Nanobody substitutions against a clostridial holo-[acyl-carrier-protein] synthase

An arginine sits on one side of a mostly helical patch of holo-[acyl-carrier-protein] synthase from Clostridia, with acidic and nonpolar residues nearby. This enzyme is the target, and the binder is a nanobody. All structures here are modeled, so read every effect on binding as a prediction, not a measurement.

Target sequence: MIYGIGVDTTSVSRIEKSMKSDSFMRRVFGADELCMFEKKNYSAETVAANFAAKEALSKALGCGIMGFSLCEAQALRGENGVPYYKLSGKLEETIKEKKLRCLLSLTHEGGFATAFAVLEEEEN

Starting nanobody: QVQLQESGGGLVQAGGSLRLSCAASGSTSFYLYAGWYRQAPGKQREFVAISVGGEPSNAGSVKGRFTISRDNAKNTVYLQMNSLEPEDTAVYYCNVRQQGIRYWGQGTQVTVSA

The predicted pose of the binder on its target:
């Protein structure tokens, strides 16, 4: 059963400006994401996609999830570049309590990055 | 101006330990990022250990033998290197990423003899 879906589109140029703020980078992205950005030379497209992934997940859970820090929802890349969420903190606890699975798809084009989040119930 | 000064390199026997230091001066801050990279002769500069957002992350090749830490009062970052092997012989570079720009130190030589 689908619990919820979320979509977010983020401007690459706006993120490129925000990336100059060390406070923004440290508050928004988890350590694994920052390490990934190192390997990708801090591509603004990658950072924007990861920001969009956090917003998409927030929307999929239903607007107004408070106490959810954006760095708790890391958007990482697996084999063949397939994106996935790595969750921590209060967010991870909430997802486990609700018995949900988080799915992620990313794309970017024309100066924008888009993320799709799908929350699936683990039980049929 | 961002200025980084490494120290603590030298010659050590295999199995030994060294502690590298990186002192930052001017307007430099390790708030977002501090990193240690190394470069052996004829090889590309490679990741060793980083601290991002206050969380350490190490390259698999050092297998938990190296630990990055910092002393905010001294504006200094450290690399504690234990159980050194001849393969660890390299120039070790401190670096910081600040306001979207990366800055490197001059490097300190570490030589591990068999």
């Amino acid at each position: 059963m689908i619990y919820g879906i979320g979509v977010d589109t983020t401007s690459v140029s706006r993120i490129e400006k925000s990336m100059k703020s060390d406070s923004f980078m440290r508050r928004v992205f988890g350590a694994d994401e920052l390490c990934m950005f190192e390997k990708k030379n801090y591509s603004a497209e990658t950072v924007a996609a990861n920001f969009a992934a956090k917003e998409a997940l927030s929307k999929a859970l239903g607007c107004g999830i408070m106490g959810f820090s954006l760095c708790e929802a890391q958007a990482l890349r697996g084999e063949n570049g397939v994106p996935y969420y790595k969750l921590s903190g209060k967010l991870e606890e909430t997802i486990k309590e609700k018995k949900l699975r988080c799915l992620l798809s990313l794309t970017h084009e024309g100066g924008f990055a888009t993320a799709f989040a799908v929350l699936e119930e683990e039980e049929n | 101006q961002v200025q980084l000064q490494e120290s603590g390199g030298g010659l050590v026997q295999a199995g030994g330990s060294l502690r590298l230091s990186c002192a930052a001066s001017g307007s430099t801050s390790f708030y977002l990022y501090a990193g240690w990279y190394r470069q052996a002769p004829g090889k590309q500069r490679e990741f060793v250990a980083i601290s991002v957002g206050g969380e350490p992350s190490n390259a698999g090749s050092v297998k938990g033998r190296f630990t990055i830490s910092r002393d905010n009062a001294k504006n200094t970052v450290y690399l504690q290197m234990n159980s050194l092997e001849p393969e660890d012989t390299a120039v070790y570079y401190c670096n910081v990423r600040q306001q979207g720009i990366r800055y490197w130190g001059q490097g300190t030589q570490v030589t591990v003899s068999a």

Numbering is sequential along each chain. At the start, CDR1 residues Y31 and L32 lie against target D22 and R26, while Y33 hydrogen-bonds to target E38. CDR2 covers target A31, L34 and C35. In CDR3, R97 rests on target Y42, the backbone of Q99 bonds to target D22, and R102 forms a salt bridge with target E38. Each mutant is built on and compared with the working design, the best nanobody so far.

The first mutant combines Y31L, Q98R and R102Y, and predicted binding is weaker. L31 drops the tyrosine's contacts with target D22 and R26, R98 only grazes D22, and L32 leaves target M25. Y102 still hydrogen-bonds to target E38, but a neutral ring cannot form a salt bridge, which may account for part of the loss.

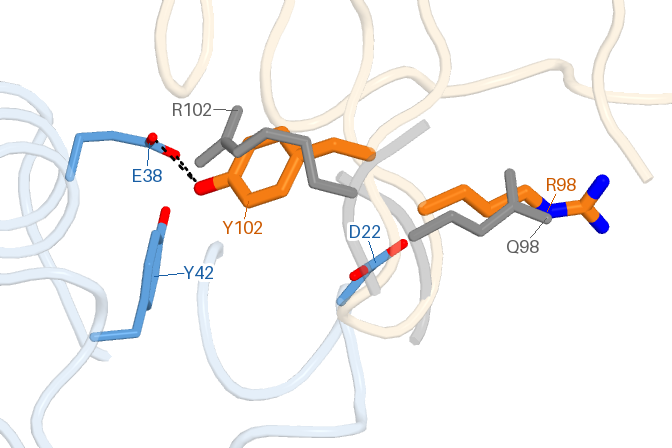
R102Y and Q98R near target D22, E38 and Y42, with old side chains gray, new ones orange and target residues blue. The close-ups each come from a single predicted structure, whose polar contacts are dashed; the description keeps to bonds found in a majority of the models.

The combination of G53D, G54D and N58Y scores below the working design. Both glycines originally skim target R26, so an acid there looks chemically reasonable. The mutant has no reliable docked position, however, and the cause stays unclear.

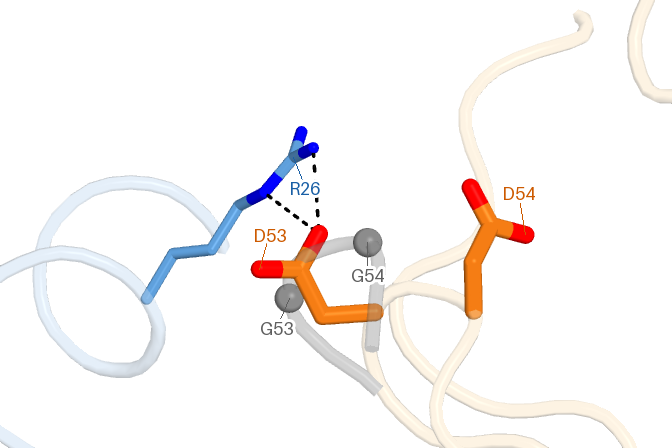
G53D and G54D beside target R26.

Y31R with G53D and E55D is predicted to destabilize the complex, again with an uncertain pose. An arginine at 31 could repel target R26, and shortening E55 could loosen its contact with target A31, but both ideas are conjecture.

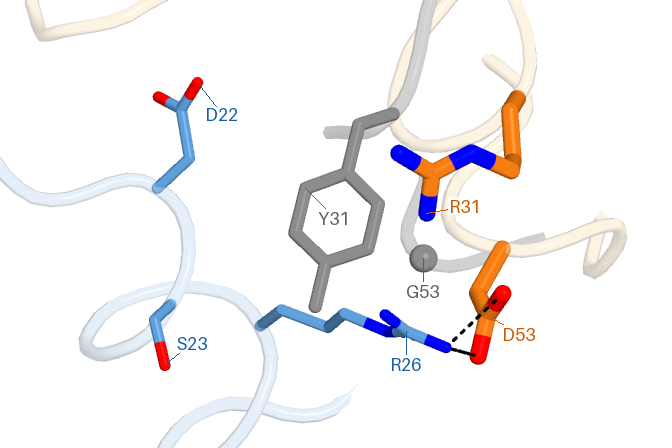
Y31R and G53D with target D22, S23 and R26.

With Y33I and S57Y, predicted binding is stronger, and this becomes the working design. S57 hardly reached target C35. Y57 lies across target A31, D32 and C35, hydrogen-bonding to the A31 and D32 backbone and to the D32 side chain. A ring tipped with a hydroxyl seems well suited to this partly polar helix surface. I33 gives up the hydrogen bond to target E38 but packs against both E38 and target Y42. Elsewhere, Y31 disengages, while F30, L32 and F47 pick up target R26, L34 and K39, respectively. Either substitution could drive the gain.

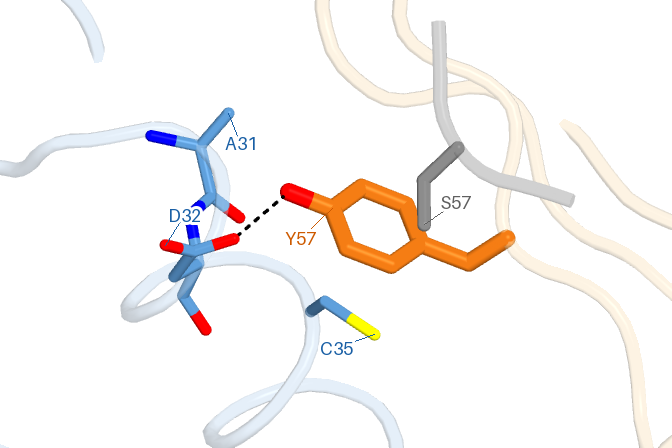
S57Y against target A31, D32 and C35.

Next come R97L and Q99D, which score far below the working design. No dependable pose emerges. R97 now rests on target Y42 and pairs with target E38, a salt bridge leucine cannot make, and D99 would put an acid beside target D22. Both changes plausibly work against this acidic part of the site.

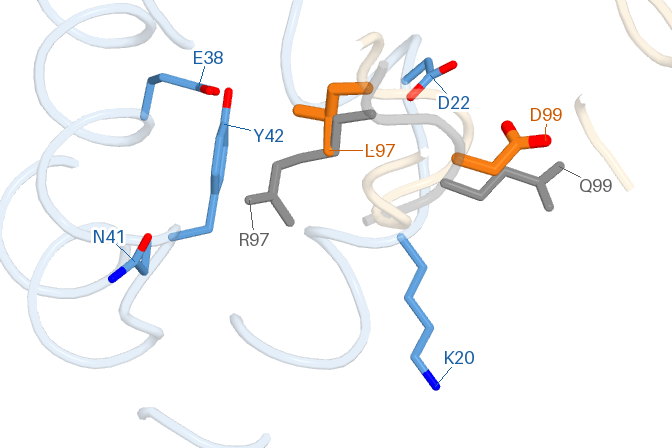
R97L and Q99D among target K20, D22, E38, N41 and Y42.

Y31I, G53D and Q99N together are predicted to stabilize the complex and are carried into the working design. D53 packs against target R26 and forms a salt bridge where glycine barely reached. N99 keeps its backbone bond to target D22 and adds a hydrogen bond to that residue's backbone, while R102 gains one to target N41. Position 31 stays out of contact. G53D also appeared in two lower-scoring mutants, so its effect may depend on the accompanying substitutions or on the arrangement around I33 and Y57.

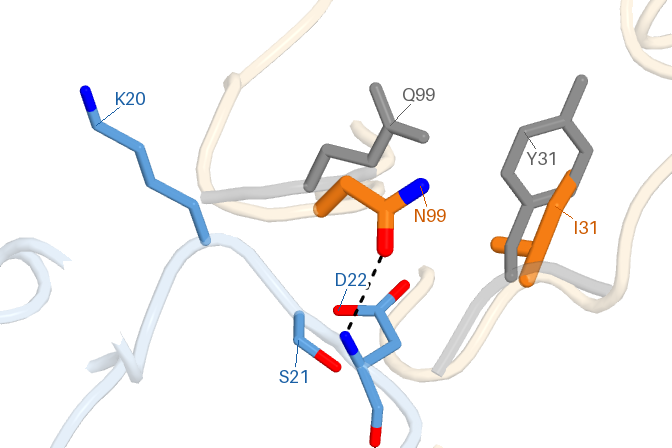
Q99N and Y31I, shown with target K20, S21 and D22.

F30N, P56L and I101V are predicted to be tolerated, with no clear gain, and are not kept. N30 trades the ring's packing on target R26 for side-chain and backbone hydrogen bonds, and the I31 backbone also bonds to R26. The exchange may be roughly even. Positions 56 and 101 make no lasting target contact before or after.

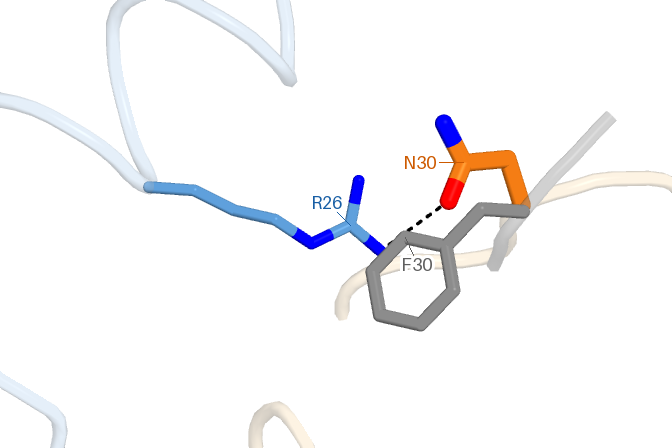
F30N beside target R26.

For L32Y, I33V and R97G, predicted binding is much weaker. The model cannot place this mutant with confidence. L32 normally fits among target D22, R26 and L34, where tyrosine may be too bulky. Valine shortens the side chain lying on target E38 and Y42, and glycine removes the R97 salt bridge to E38.

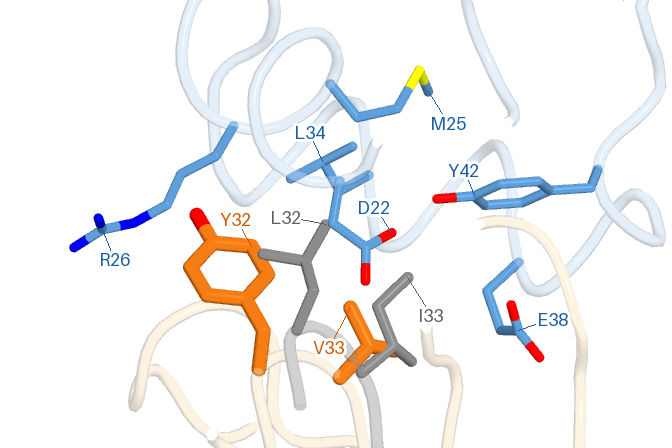
L32Y and I33V laid onto the earlier design's pose, with target D22, M25, R26, L34, E38 and Y42.

A mutant carrying L32T, N99H and G100R is predicted to destabilize the complex severely, and its pose is unresolved. Threonine offers less nonpolar surface than leucine, and histidine may disturb the bonds from N99 to target D22. G100 lies close to target M19, K20, D22 and Y42, perhaps leaving little room for arginine.

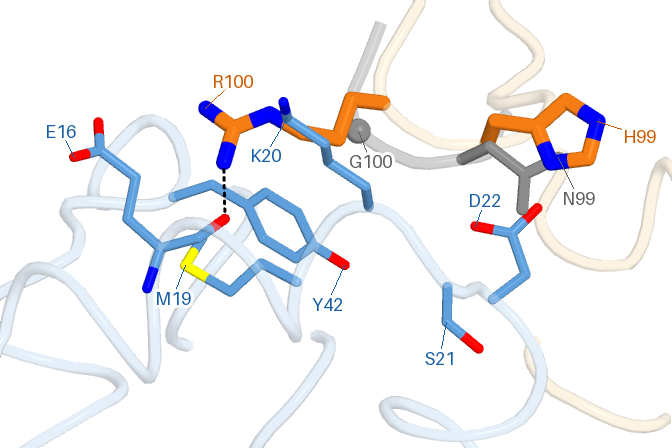
G100R and N99H near target M19, K20, D22 and Y42.

The pair L32S and V52I is predicted to be highly damaging. There is no trustworthy pose to inspect. Serine would remove most of the leucine's packing, while the extra carbon at 52 might crowd target A31, L34 and C35, which valine already touches.

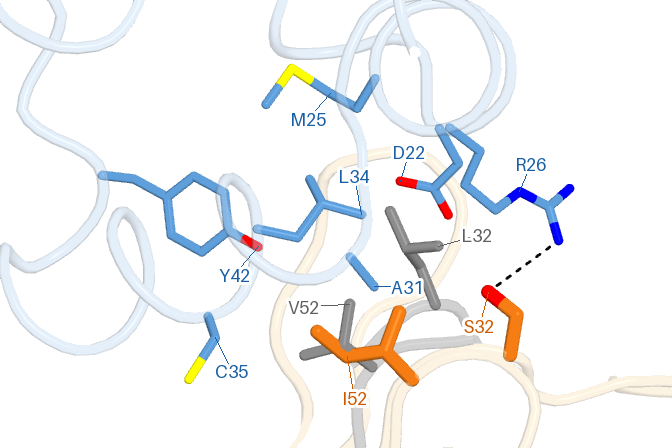
V52I and L32S with target D22, R26, A31, L34 and C35.

G54E with I101V scores about level with the working design, which stays in place. Neither position holds a steady contact with the target, old residue or new. I50 loses its packing on target C35 and D53 its packing on target R26, at no evident cost, though the D53 salt bridge remains.

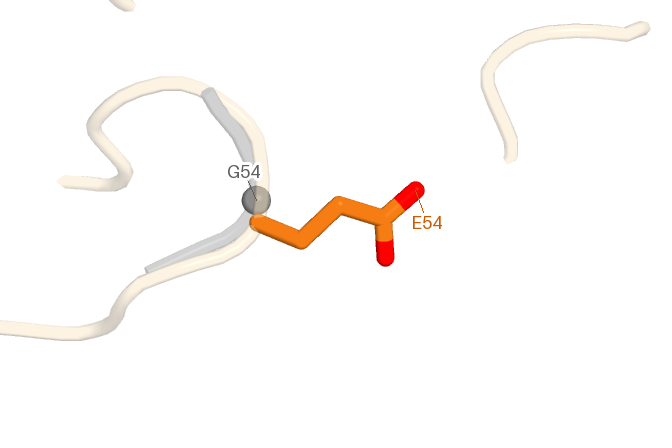
G54E, with no target residue close enough to be drawn.

Under I50V, Y57N and G100P, predicted binding is far weaker. V50 retains the contacts with target C35 and E38, but N57 touches only C35, losing all the tyrosine's packing and hydrogen bonds at target A31 and D32. That is a likely contributor. P100 and N99 now lean on target K20, and N99 bonds to the side chain of target D22 instead of its backbone. I33 also slips off target Y42, and D53 stops packing on target R26.

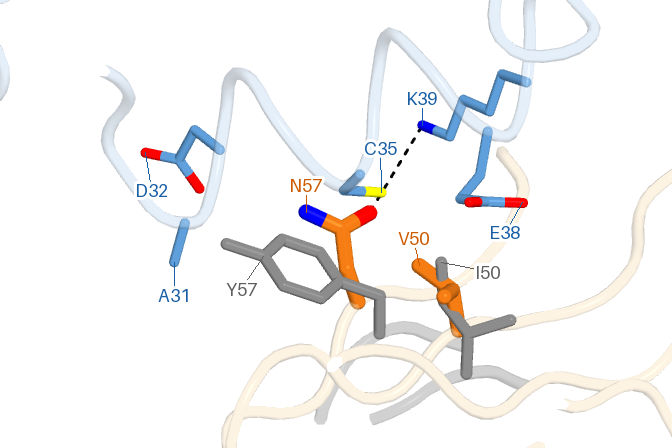
Y57N and I50V by target A31, D32, C35, E38 and K39.

L32S, I50L and Y57L score well below the working design, with no convincing pose. Leucine at 57 cannot supply the tyrosine's hydrogen bonds to target A31 and D32, and serine again strips the nonpolar side chain from 32. Any effect of reshaping I50 over target C35 and E38 is hidden among these changes.

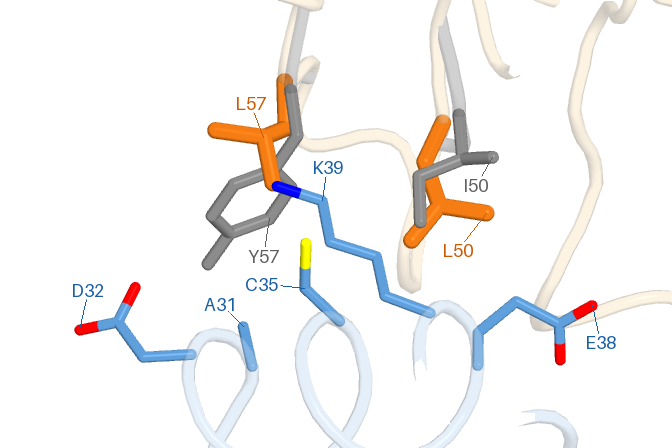
Y57L and I50L laid onto the earlier design's pose, with target A31, D32, C35, E38 and K39.

T28I and E55V leave predicted binding essentially unchanged and are not adopted. Position 28 remains off the interface. V55 packs on target A31 as the glutamate did, suggesting that this contact needs no charge.

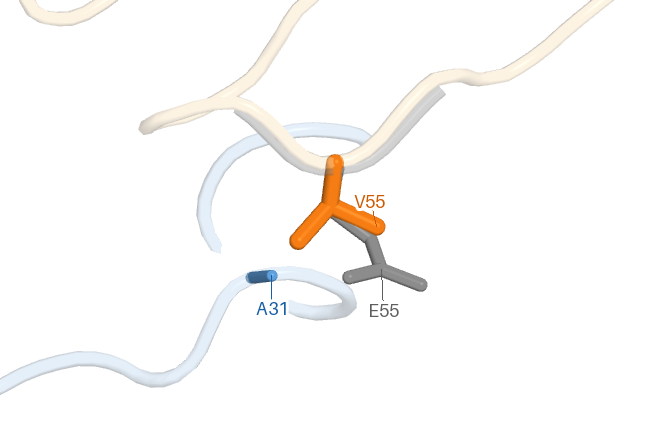
E55V next to target A31.

The set L32I, N95R and G100T is predicted to be strongly damaging. I32 keeps target R26 but loses D22 and L34, so even an isomer of leucine may fit poorly. R95 forms a salt bridge with target E38, which N95 scarcely touched, and Y37 hydrogen-bonds to it too. Meanwhile R97 abandons its bridge to E38 for target D22 and the M19 backbone. T100 meets target K20, and N99 loses its bond to the D22 backbone. The new charge pairs appear to rearrange the interface without making up for the losses.

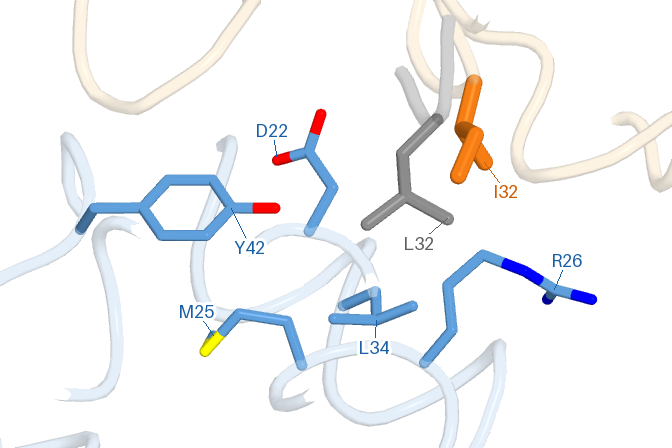
L32I among target D22, M25, R26, L34 and Y42.

F30S, A34M and N58Y are predicted to be advantageous, and the working design takes all three. S30 replaces ring packing on target R26 with side-chain and backbone hydrogen bonds. M34 and Y58, like their predecessors, make no steady target contact. Since N30 formed similar bonds in a mutant with no gain, the contacts do not fully explain this result.

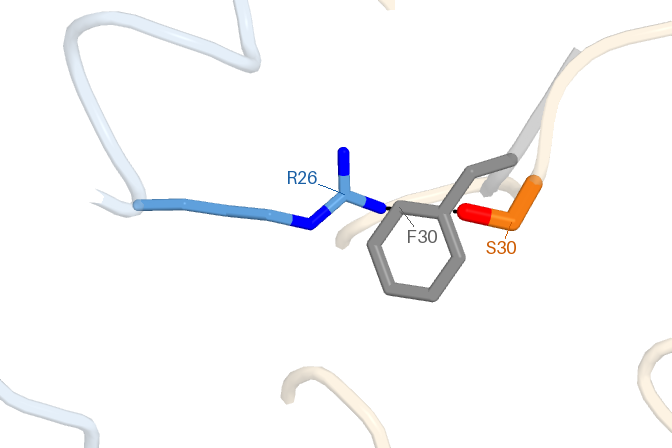
F30S beside target R26.

This mutant is the best overall. It carries F30S, Y31I, Y33I, A34M, G53D, S57Y, N58Y and Q99N, has a confidently modeled interface, and scores far above the starting nanobody.

Final nanobody: QVQLQESGGGLVQAGGSLRLSCAASGSTSSILIMGWYRQAPGKQREFVAISVDGEPYYAGSVKGRFTISRDNAKNTVYLQMNSLEPEDTAVYYCNVRQNGIRYWGQGTQVTVSA

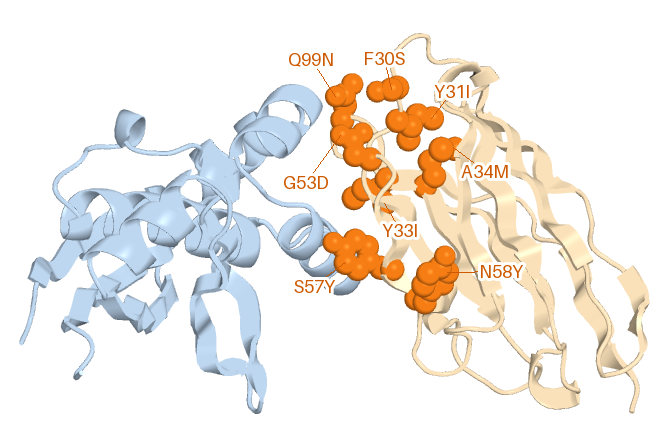
The final complex, with the target pale blue, the binder pale orange and side chains that differ from the start as orange spheres.

For this target, the predictions favor an aspartate at binder position 53 and a small hydrogen-bonding residue at 30, both facing target R26. They favor leucine at 32 among target D22, R26 and L34, and tyrosine at 57 to cover target A31, D32 and C35 while bonding to that helix. Branched nonpolar residues at 33, 50 and 52 pack along the surface from target A31 to Y42, with F47 on target K39. Arginines at 97 and 102 pair with target E38 and bond to target N41, and asparagine at 99 holds target D22.

The predictions argue against replacing L32, Y57 or G100, removing either of those arginines, or placing an acid at 99, while positions 28, 55, 56 and 101 look more forgiving. Every mutant combined substitutions, so each single-position preference remains an inference.